# Reshaping a nanobody against a four-helix bundle

The surface this nanobody covers is mostly helical: a stretch near the target's N-terminus, a short loop, the helix that follows, and part of the C-terminal helix. It mixes greasy methionines and leucines with charged side chains. The target is a four-helix bundle protein from Bacteroidota.

Target sequence: MVLIEKAIMQDFRKLMVWQKAHQLVLEVYRVSNRFPKEEVYGLTNQLRRASVSIPANIAEGCGKYSDKDIANYFQISLGSLHETEYYFLLCKELGYLTPEEHASLQAVLQAIKAMLIRLIQKVRQAS

Starting nanobody: QVQLVESGGGLVQAGGSLRLSCAASGATISDLLMTWFRQAPGKEREFVAAVVGDGGDTTYLPSVKGRFTISRDNAKNTVYLQMSSLKPEDTAVYYCGGSKSLFYVDERVVSYWGQGTQVTVSS

Predicted starting complex, target first:
Amino acid sequence: MVLIEKAIMQDFRKLMVWQKAHQLVLEVYRVSNRFPKEEVYGLTNQLRRASVSIPANIAEGCGKYSDKDIANYFQISLGSLHETEYYFLLCKELGYLTPEEHASLQAVLQAIKAMLIRLIQKVRQAS
Amino acid sequence: QVQLVESGGGLVQAGGSLRLSCAASGATISDLLMTWFRQAPGKEREFVAAVVGDGGDTTYLPSVKGRFTISRDNAKNTVYLQMSSLKPEDTAVYYCGGSKSLFYVDERVVSYWGQGTQVTVSS
């Protein structure tokens, strides 16, 4: 990466992908507040943990110095994104998310996925 | 060369609405991350909103989310900022920006700037 982009990356708040992932987490908390109480320590907890890991691993990667380490943490974030995608499908099939809520969450998640994949590729090209 | 020209600023009472426009020439907005920044007197320029050129993904300053909507019309090569529920704290010069980098919402990667348009929200 060029020097100005490396400097900007140290502040994860400057990454559009992080901002989108953070907003997705806020929405996950909002919709999952309506999930059945018996899921509080089950699926609600698992979905929230997976979704939080998306921006958390982006932020951790931004604190690394080598492009290899940066990309590795972004890759871990992508893994958590796929896990979150599975939970969205499961919550829809269990009736915890309406089809409309699922479609909205899925669209945002797909945008994050595409941005994250392109960002990983850009970081790896510099190495 | 590349020009960004803002319009639509003015005086509006609190609770009111304005729509800002940013017409681009010399560059295709669908190839850029299009942004709005604002600068109040005595303050640093702050990010307000961004839209990715293709696909239409957006992000917002938290204090304006739900009140402001960024959009684009690629056929007119124009970006808009629809502002509603305006507050005196929104008073600033609003600048349109275009960035060749699609990953960052930071003024240091903005390649093209407009001249700014004044928005004044009276109490």

Residues are numbered sequentially along each chain, not by an antibody scheme. All structures and effects on binding here are computed estimates, untested by experiment. Each mutant is built on the best design so far, the incumbent, and compared with it.

## CDR3 and CDR2 along the target's N-terminal stretch

The binder with Y104F and V109D is predicted to underperform the incumbent by a wide margin. In the starting design, CDR3's Y104 rests against target E5, I8, M9 and L15, and V109 also touches I8. The mutant has no reliable docked structure. Putting a charge beside greasy I8 may be costly, but the loss of the tyrosine hydroxyl could matter too.

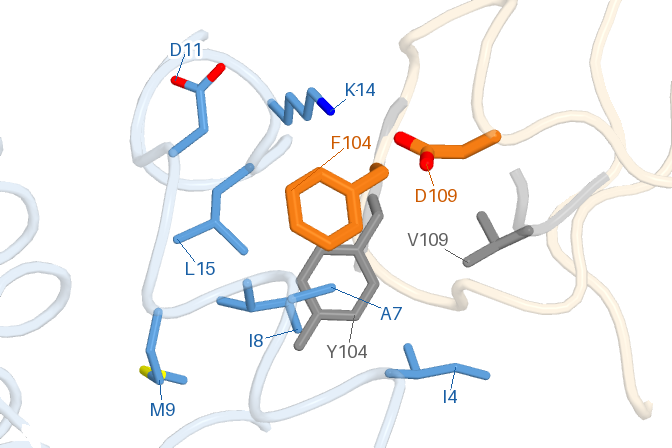
Y104F and V109D near target I8, M9 and L15, with old side chains gray, new ones orange and target residues blue. Only one of the repeated predictions is pictured each time, with dashes for its possible hydrogen bonds; the description keeps to bonds found in a majority of the models.

According to the prediction, the D57N and V105N variant binds far worse than the incumbent. N57 leans on target M115 just as the aspartate does. V105, however, lies against target K14 and shares a backbone hydrogen bond with it, whereas N105 only grazes that residue. Binder T59 also loses its hydrogen bond to target Q19, and binder R108 ends up near the like-charged K14. The weakened backbone pairing is a plausible cause, though neither substitution is tested alone.

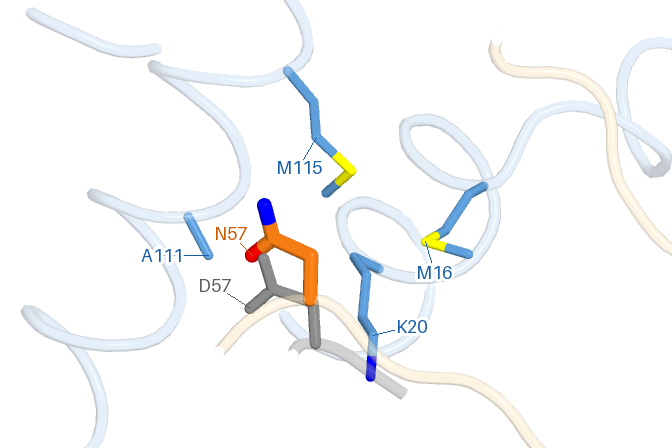
D57N with target A111, M115, M16 and K20.

For T59V with D106Y, the computed call is sharply weakened binding. In the incumbent, T59 touches target M16 and hydrogen-bonds to Q19, while D106 sits against target I8 and forms a salt bridge with K14. Valine has no hydroxyl and tyrosine no charge, so both polar links are forfeited, and the model finds no dependable placement.

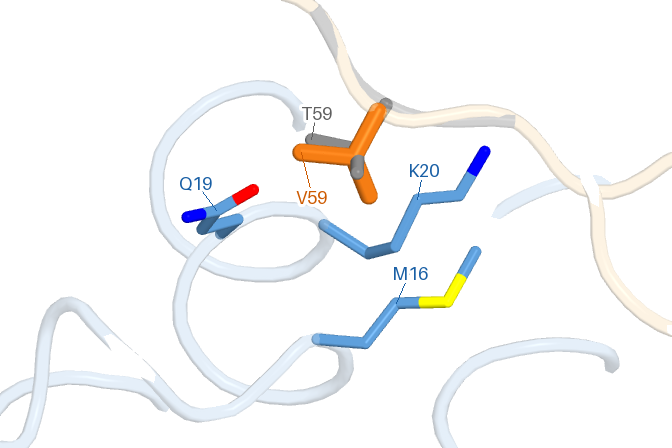
T59V, overlaid on the earlier design's pose, with target M16, Q19 and K20.

Predicted binding after Y104L is stronger. Leucine keeps the tyrosine's contacts with target E5, I8, M9 and L15 and adds K14, although binder R108 lets go of target I4. A compact, branched side chain probably settles into this largely greasy patch better than a long aromatic one. Y104L joins the incumbent.

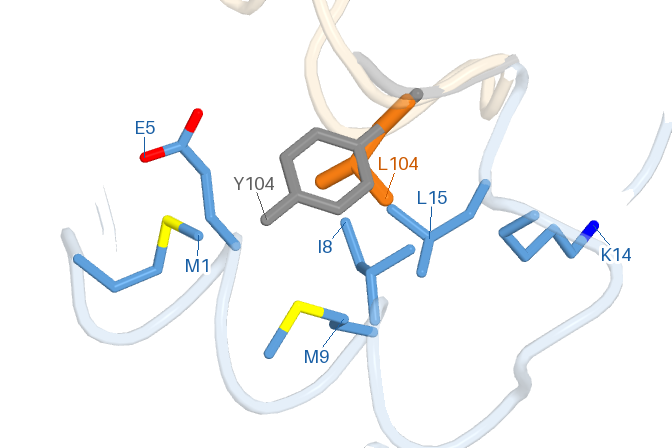
Y104L among target E5, I8, M9, K14 and L15.

The binder with A50P and V52T is expected to underperform the incumbent. In CDR2, P50 presses against target M16, which alanine only brushes, and T52 keeps the valine's contact there. Nearby, though, binder T58 loses its backbone hydrogen bond to target K20, and T59 loses both its M16 contact and its hydrogen bond to Q19. Extra contact with M16 apparently does not compensate for a disturbed CDR2.

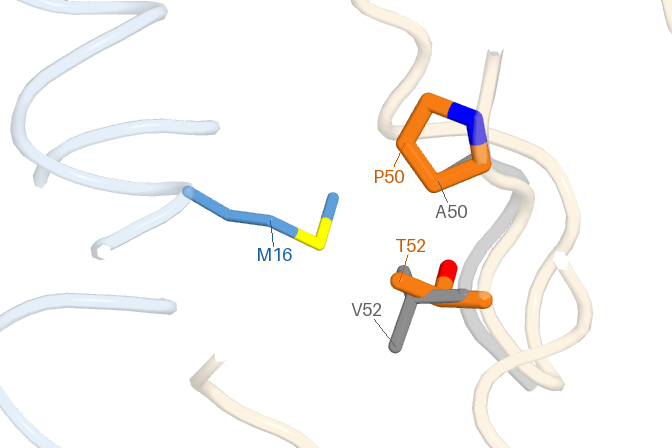
A50P and V52T beside target M16.

## Between the target's first and last helices

According to the prediction, the S101Y variant binds worse than the incumbent. Binder S101 hydrogen-bonds to target E5; tyrosine still touches E5 but gives up that bond. Binder V109 reaches target I4, while L104 slips off M9, suggesting that the ring nudges CDR3 out of position.

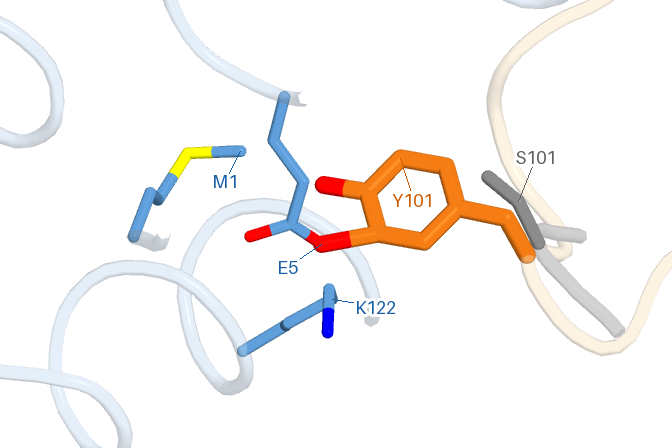
S101Y with target M1, E5 and K122.

For T58S with S101D, the computed call is improved binding. S58 retains the backbone hydrogen bond to target K20. D101 trades the serine's bond to target E5 for a salt bridge with K122, despite now sitting close to E5's negative charge. That bridge is the likeliest source of the gain, although the serine may contribute. Both substitutions are carried forward.

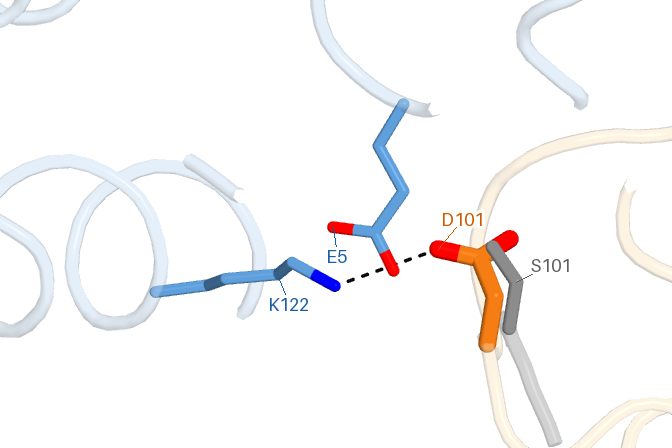
S101D with target E5 and K122.

Predicted binding after F103L is much weaker. Like phenylalanine, leucine makes a backbone hydrogen bond with target M16 and touches R118, L119 and K122. The visible loss is next door, where binder L104 leaves target M9. That hardly explains so large a drop; perhaps the broad ring fills the space against the C-terminal helix more completely.

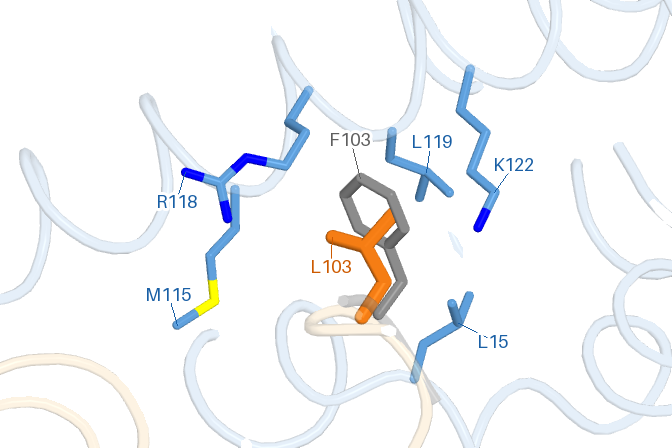
F103L with target L15, M115, R118, L119 and K122.

The binder with L104W is predicted to underperform the incumbent. Tryptophan keeps target I8, M9, K14 and L15 but loses E5. Binder D101 also moves clear of E5's charge, yet that relief is not enough. Together with the tyrosine comparison, this suggests the patch suits leucine better than a large ring.

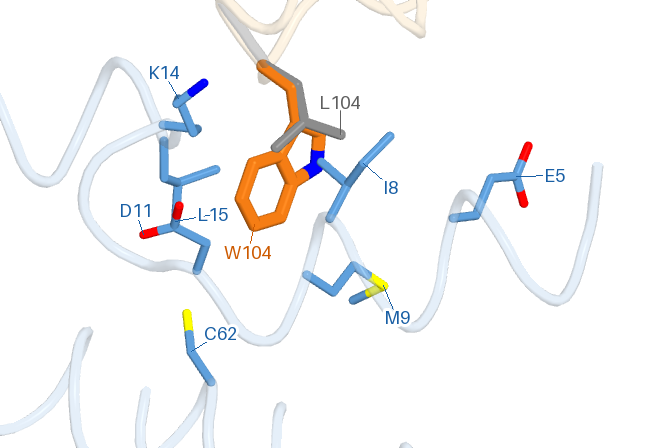
L104W with target E5, I8, M9, K14 and L15.

According to the prediction, the L33I and D101V variant binds far worse than the incumbent. CDR1's L33 lies against target M16, while isoleucine, which branches closer to the backbone, holds no lasting contact. V101 touches target E5 but cannot form the K122 salt bridge. Binder F103 shifts as well, leaving target R118 and picking up M1 and E5. Either substitution could be responsible.

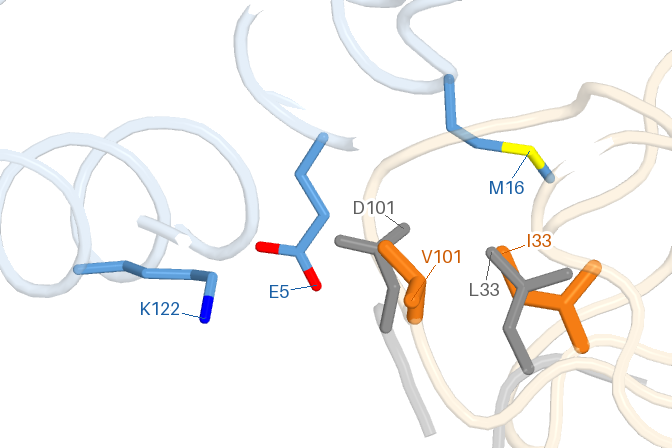
L33I and D101V with target E5, M16 and K122.

For D101R with F103I, the computed call is greatly weakened binding. Arginine reverses the charge pattern, bridging to target E5 and facing a like charge in K122. I103 keeps the backbone bond to target M16 and the K122 contact but loses R118 and L119, and binder L104 comes away from M9 and K14. Since replacing F103 alone is already costly in the model, this mutant says little about arginine itself.

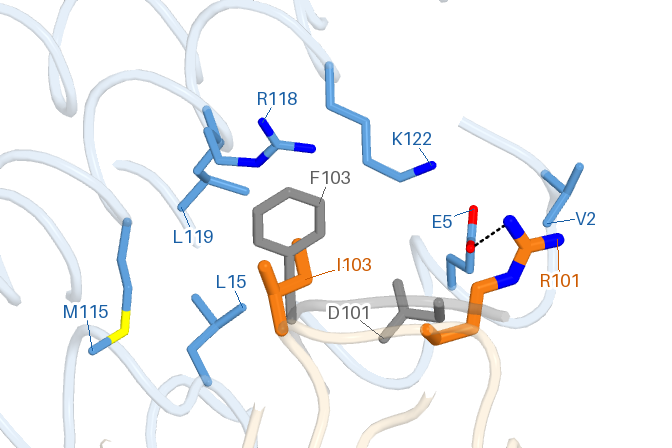
D101R and F103I with target E5, R118, L119 and K122.

## Around the target's loop and its neighboring helices

Predicted binding after D57G and D106Y is far weaker, with no trustworthy bound arrangement. Glycine removes the side chain that rests against target A111 and M115, and tyrosine removes the salt bridge to K14. Both mutants containing D106Y fare this way, which casts suspicion on it, though each carries another substitution.

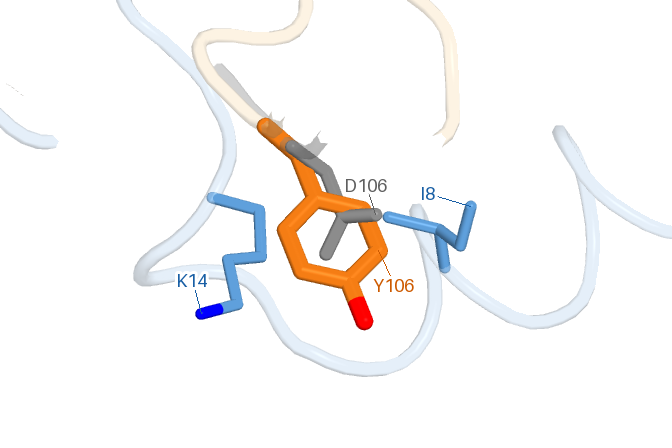
D106Y beside target I8 and K14.

The binder with L104G and D106E is expected to fall well short of the incumbent. Glycine strips away the side chain that covers target I8, M9 and their neighbors. Glutamate preserves the charge facing K14 but carries it on a longer arm. The model settles on no convincing complex; the emptied greasy patch is a likely reason, but the glutamate's share is unknown.

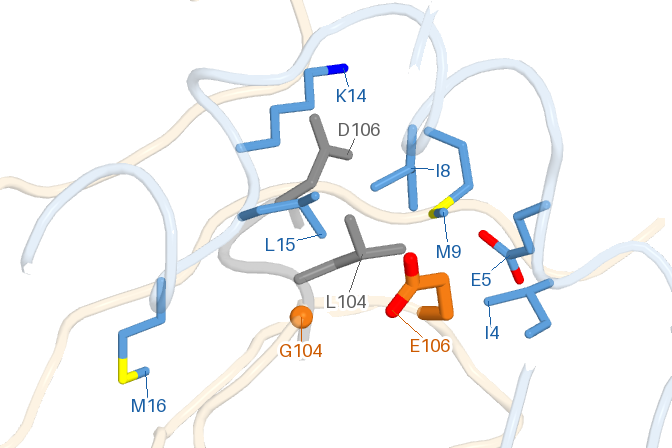
L104G and D106E with target E5, I8, M9, K14 and L15.

According to the prediction, the G55T and V105T variant binds better than the incumbent. Threonine has valine's branched shape plus a hydroxyl. T105 gives up the valine's nonpolar contacts with target K14 and M16, but keeps the backbone pairing with K14 and adds hydrogen bonds to K14's backbone and to Q19. Asparagine, also polar, loses that pairing in its mutant, so shape probably matters too. T55 only skims target R118, where glycine makes no lasting contact, but neighboring binder D54 gains a salt bridge to R118. Either change could drive the gain, and both enter the incumbent.

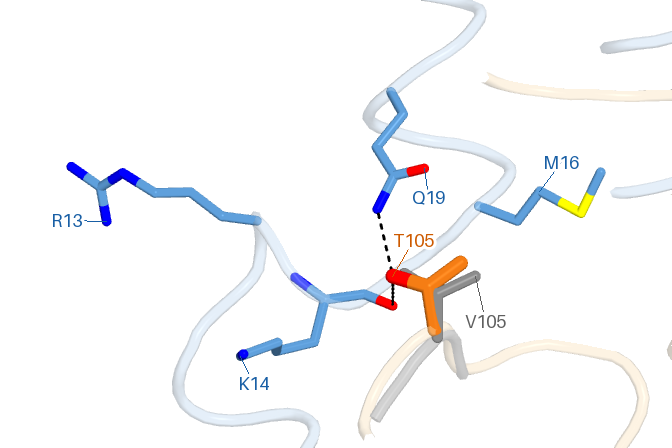
V105T with target R13, K14, M16 and Q19.

For D101Y, the computed call is weakened binding. Tyrosine touches target E5 but gives up the K122 salt bridge, and binder L104 again loses M9, as it does with S101Y. With only this position changed, aspartate appears preferable to the ring even with E5 close by.

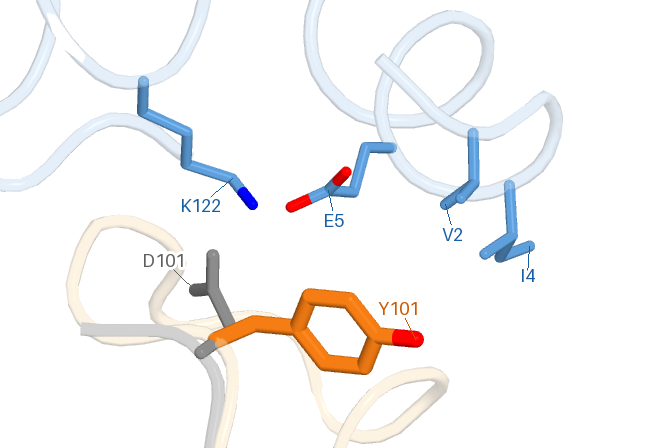
D101Y with target E5 and K122.

## The interface as a whole

The best design overall carries G55T, T58S, S101D, Y104L and V105T. It is predicted to bind far better than the starting nanobody, and its interface is modeled with confidence.

Final nanobody: QVQLVESGGGLVQAGGSLRLSCAASGATISDLLMTWFRQAPGKEREFVAAVVGDTGDSTYLPSVKGRFTISRDNAKNTVYLQMSSLKPEDTAVYYCGGSKDLFLTDERVVSYWGQGTQVTVSS

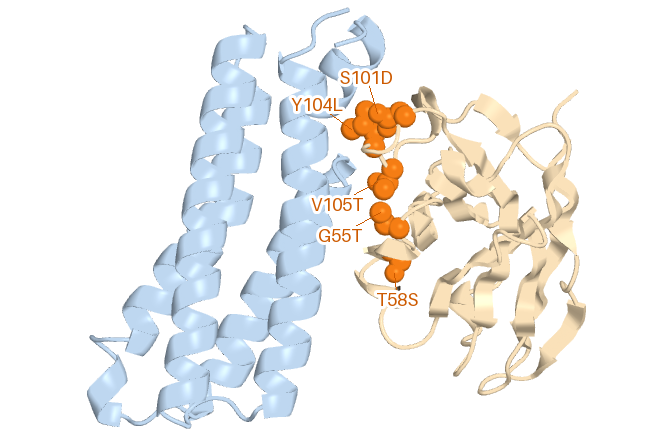
The final complex, with the target pale blue, the binder pale orange and side chains that differ from the start as orange spheres.

The predictions favor a CDR3 with phenylalanine at 103 against target R118, L119 and K122, and leucine at 104 over I8, M9 and L15. Those two positions have the clearest support from single substitutions. At 105, a small branched residue preserves the backbone pairing with target K14, and threonine offers added hydrogen bonds.

Around that core, the favored design answers the target's positive charges with aspartates: binder D101 for K122, D106 for K14 and D54 for R118. Binder L33, V52 and T59 surround target M16, T59 hydrogen-bonds to Q19, and the backbone at 58 holds K20.

The predictions argue against leucine at 103, tyrosine at 101, and tyrosine or tryptophan at 104. More tentatively, since the evidence comes from paired substitutions, they discourage emptying position 104, removing the charge at 106, or disturbing CDR2's hydrogen bonds.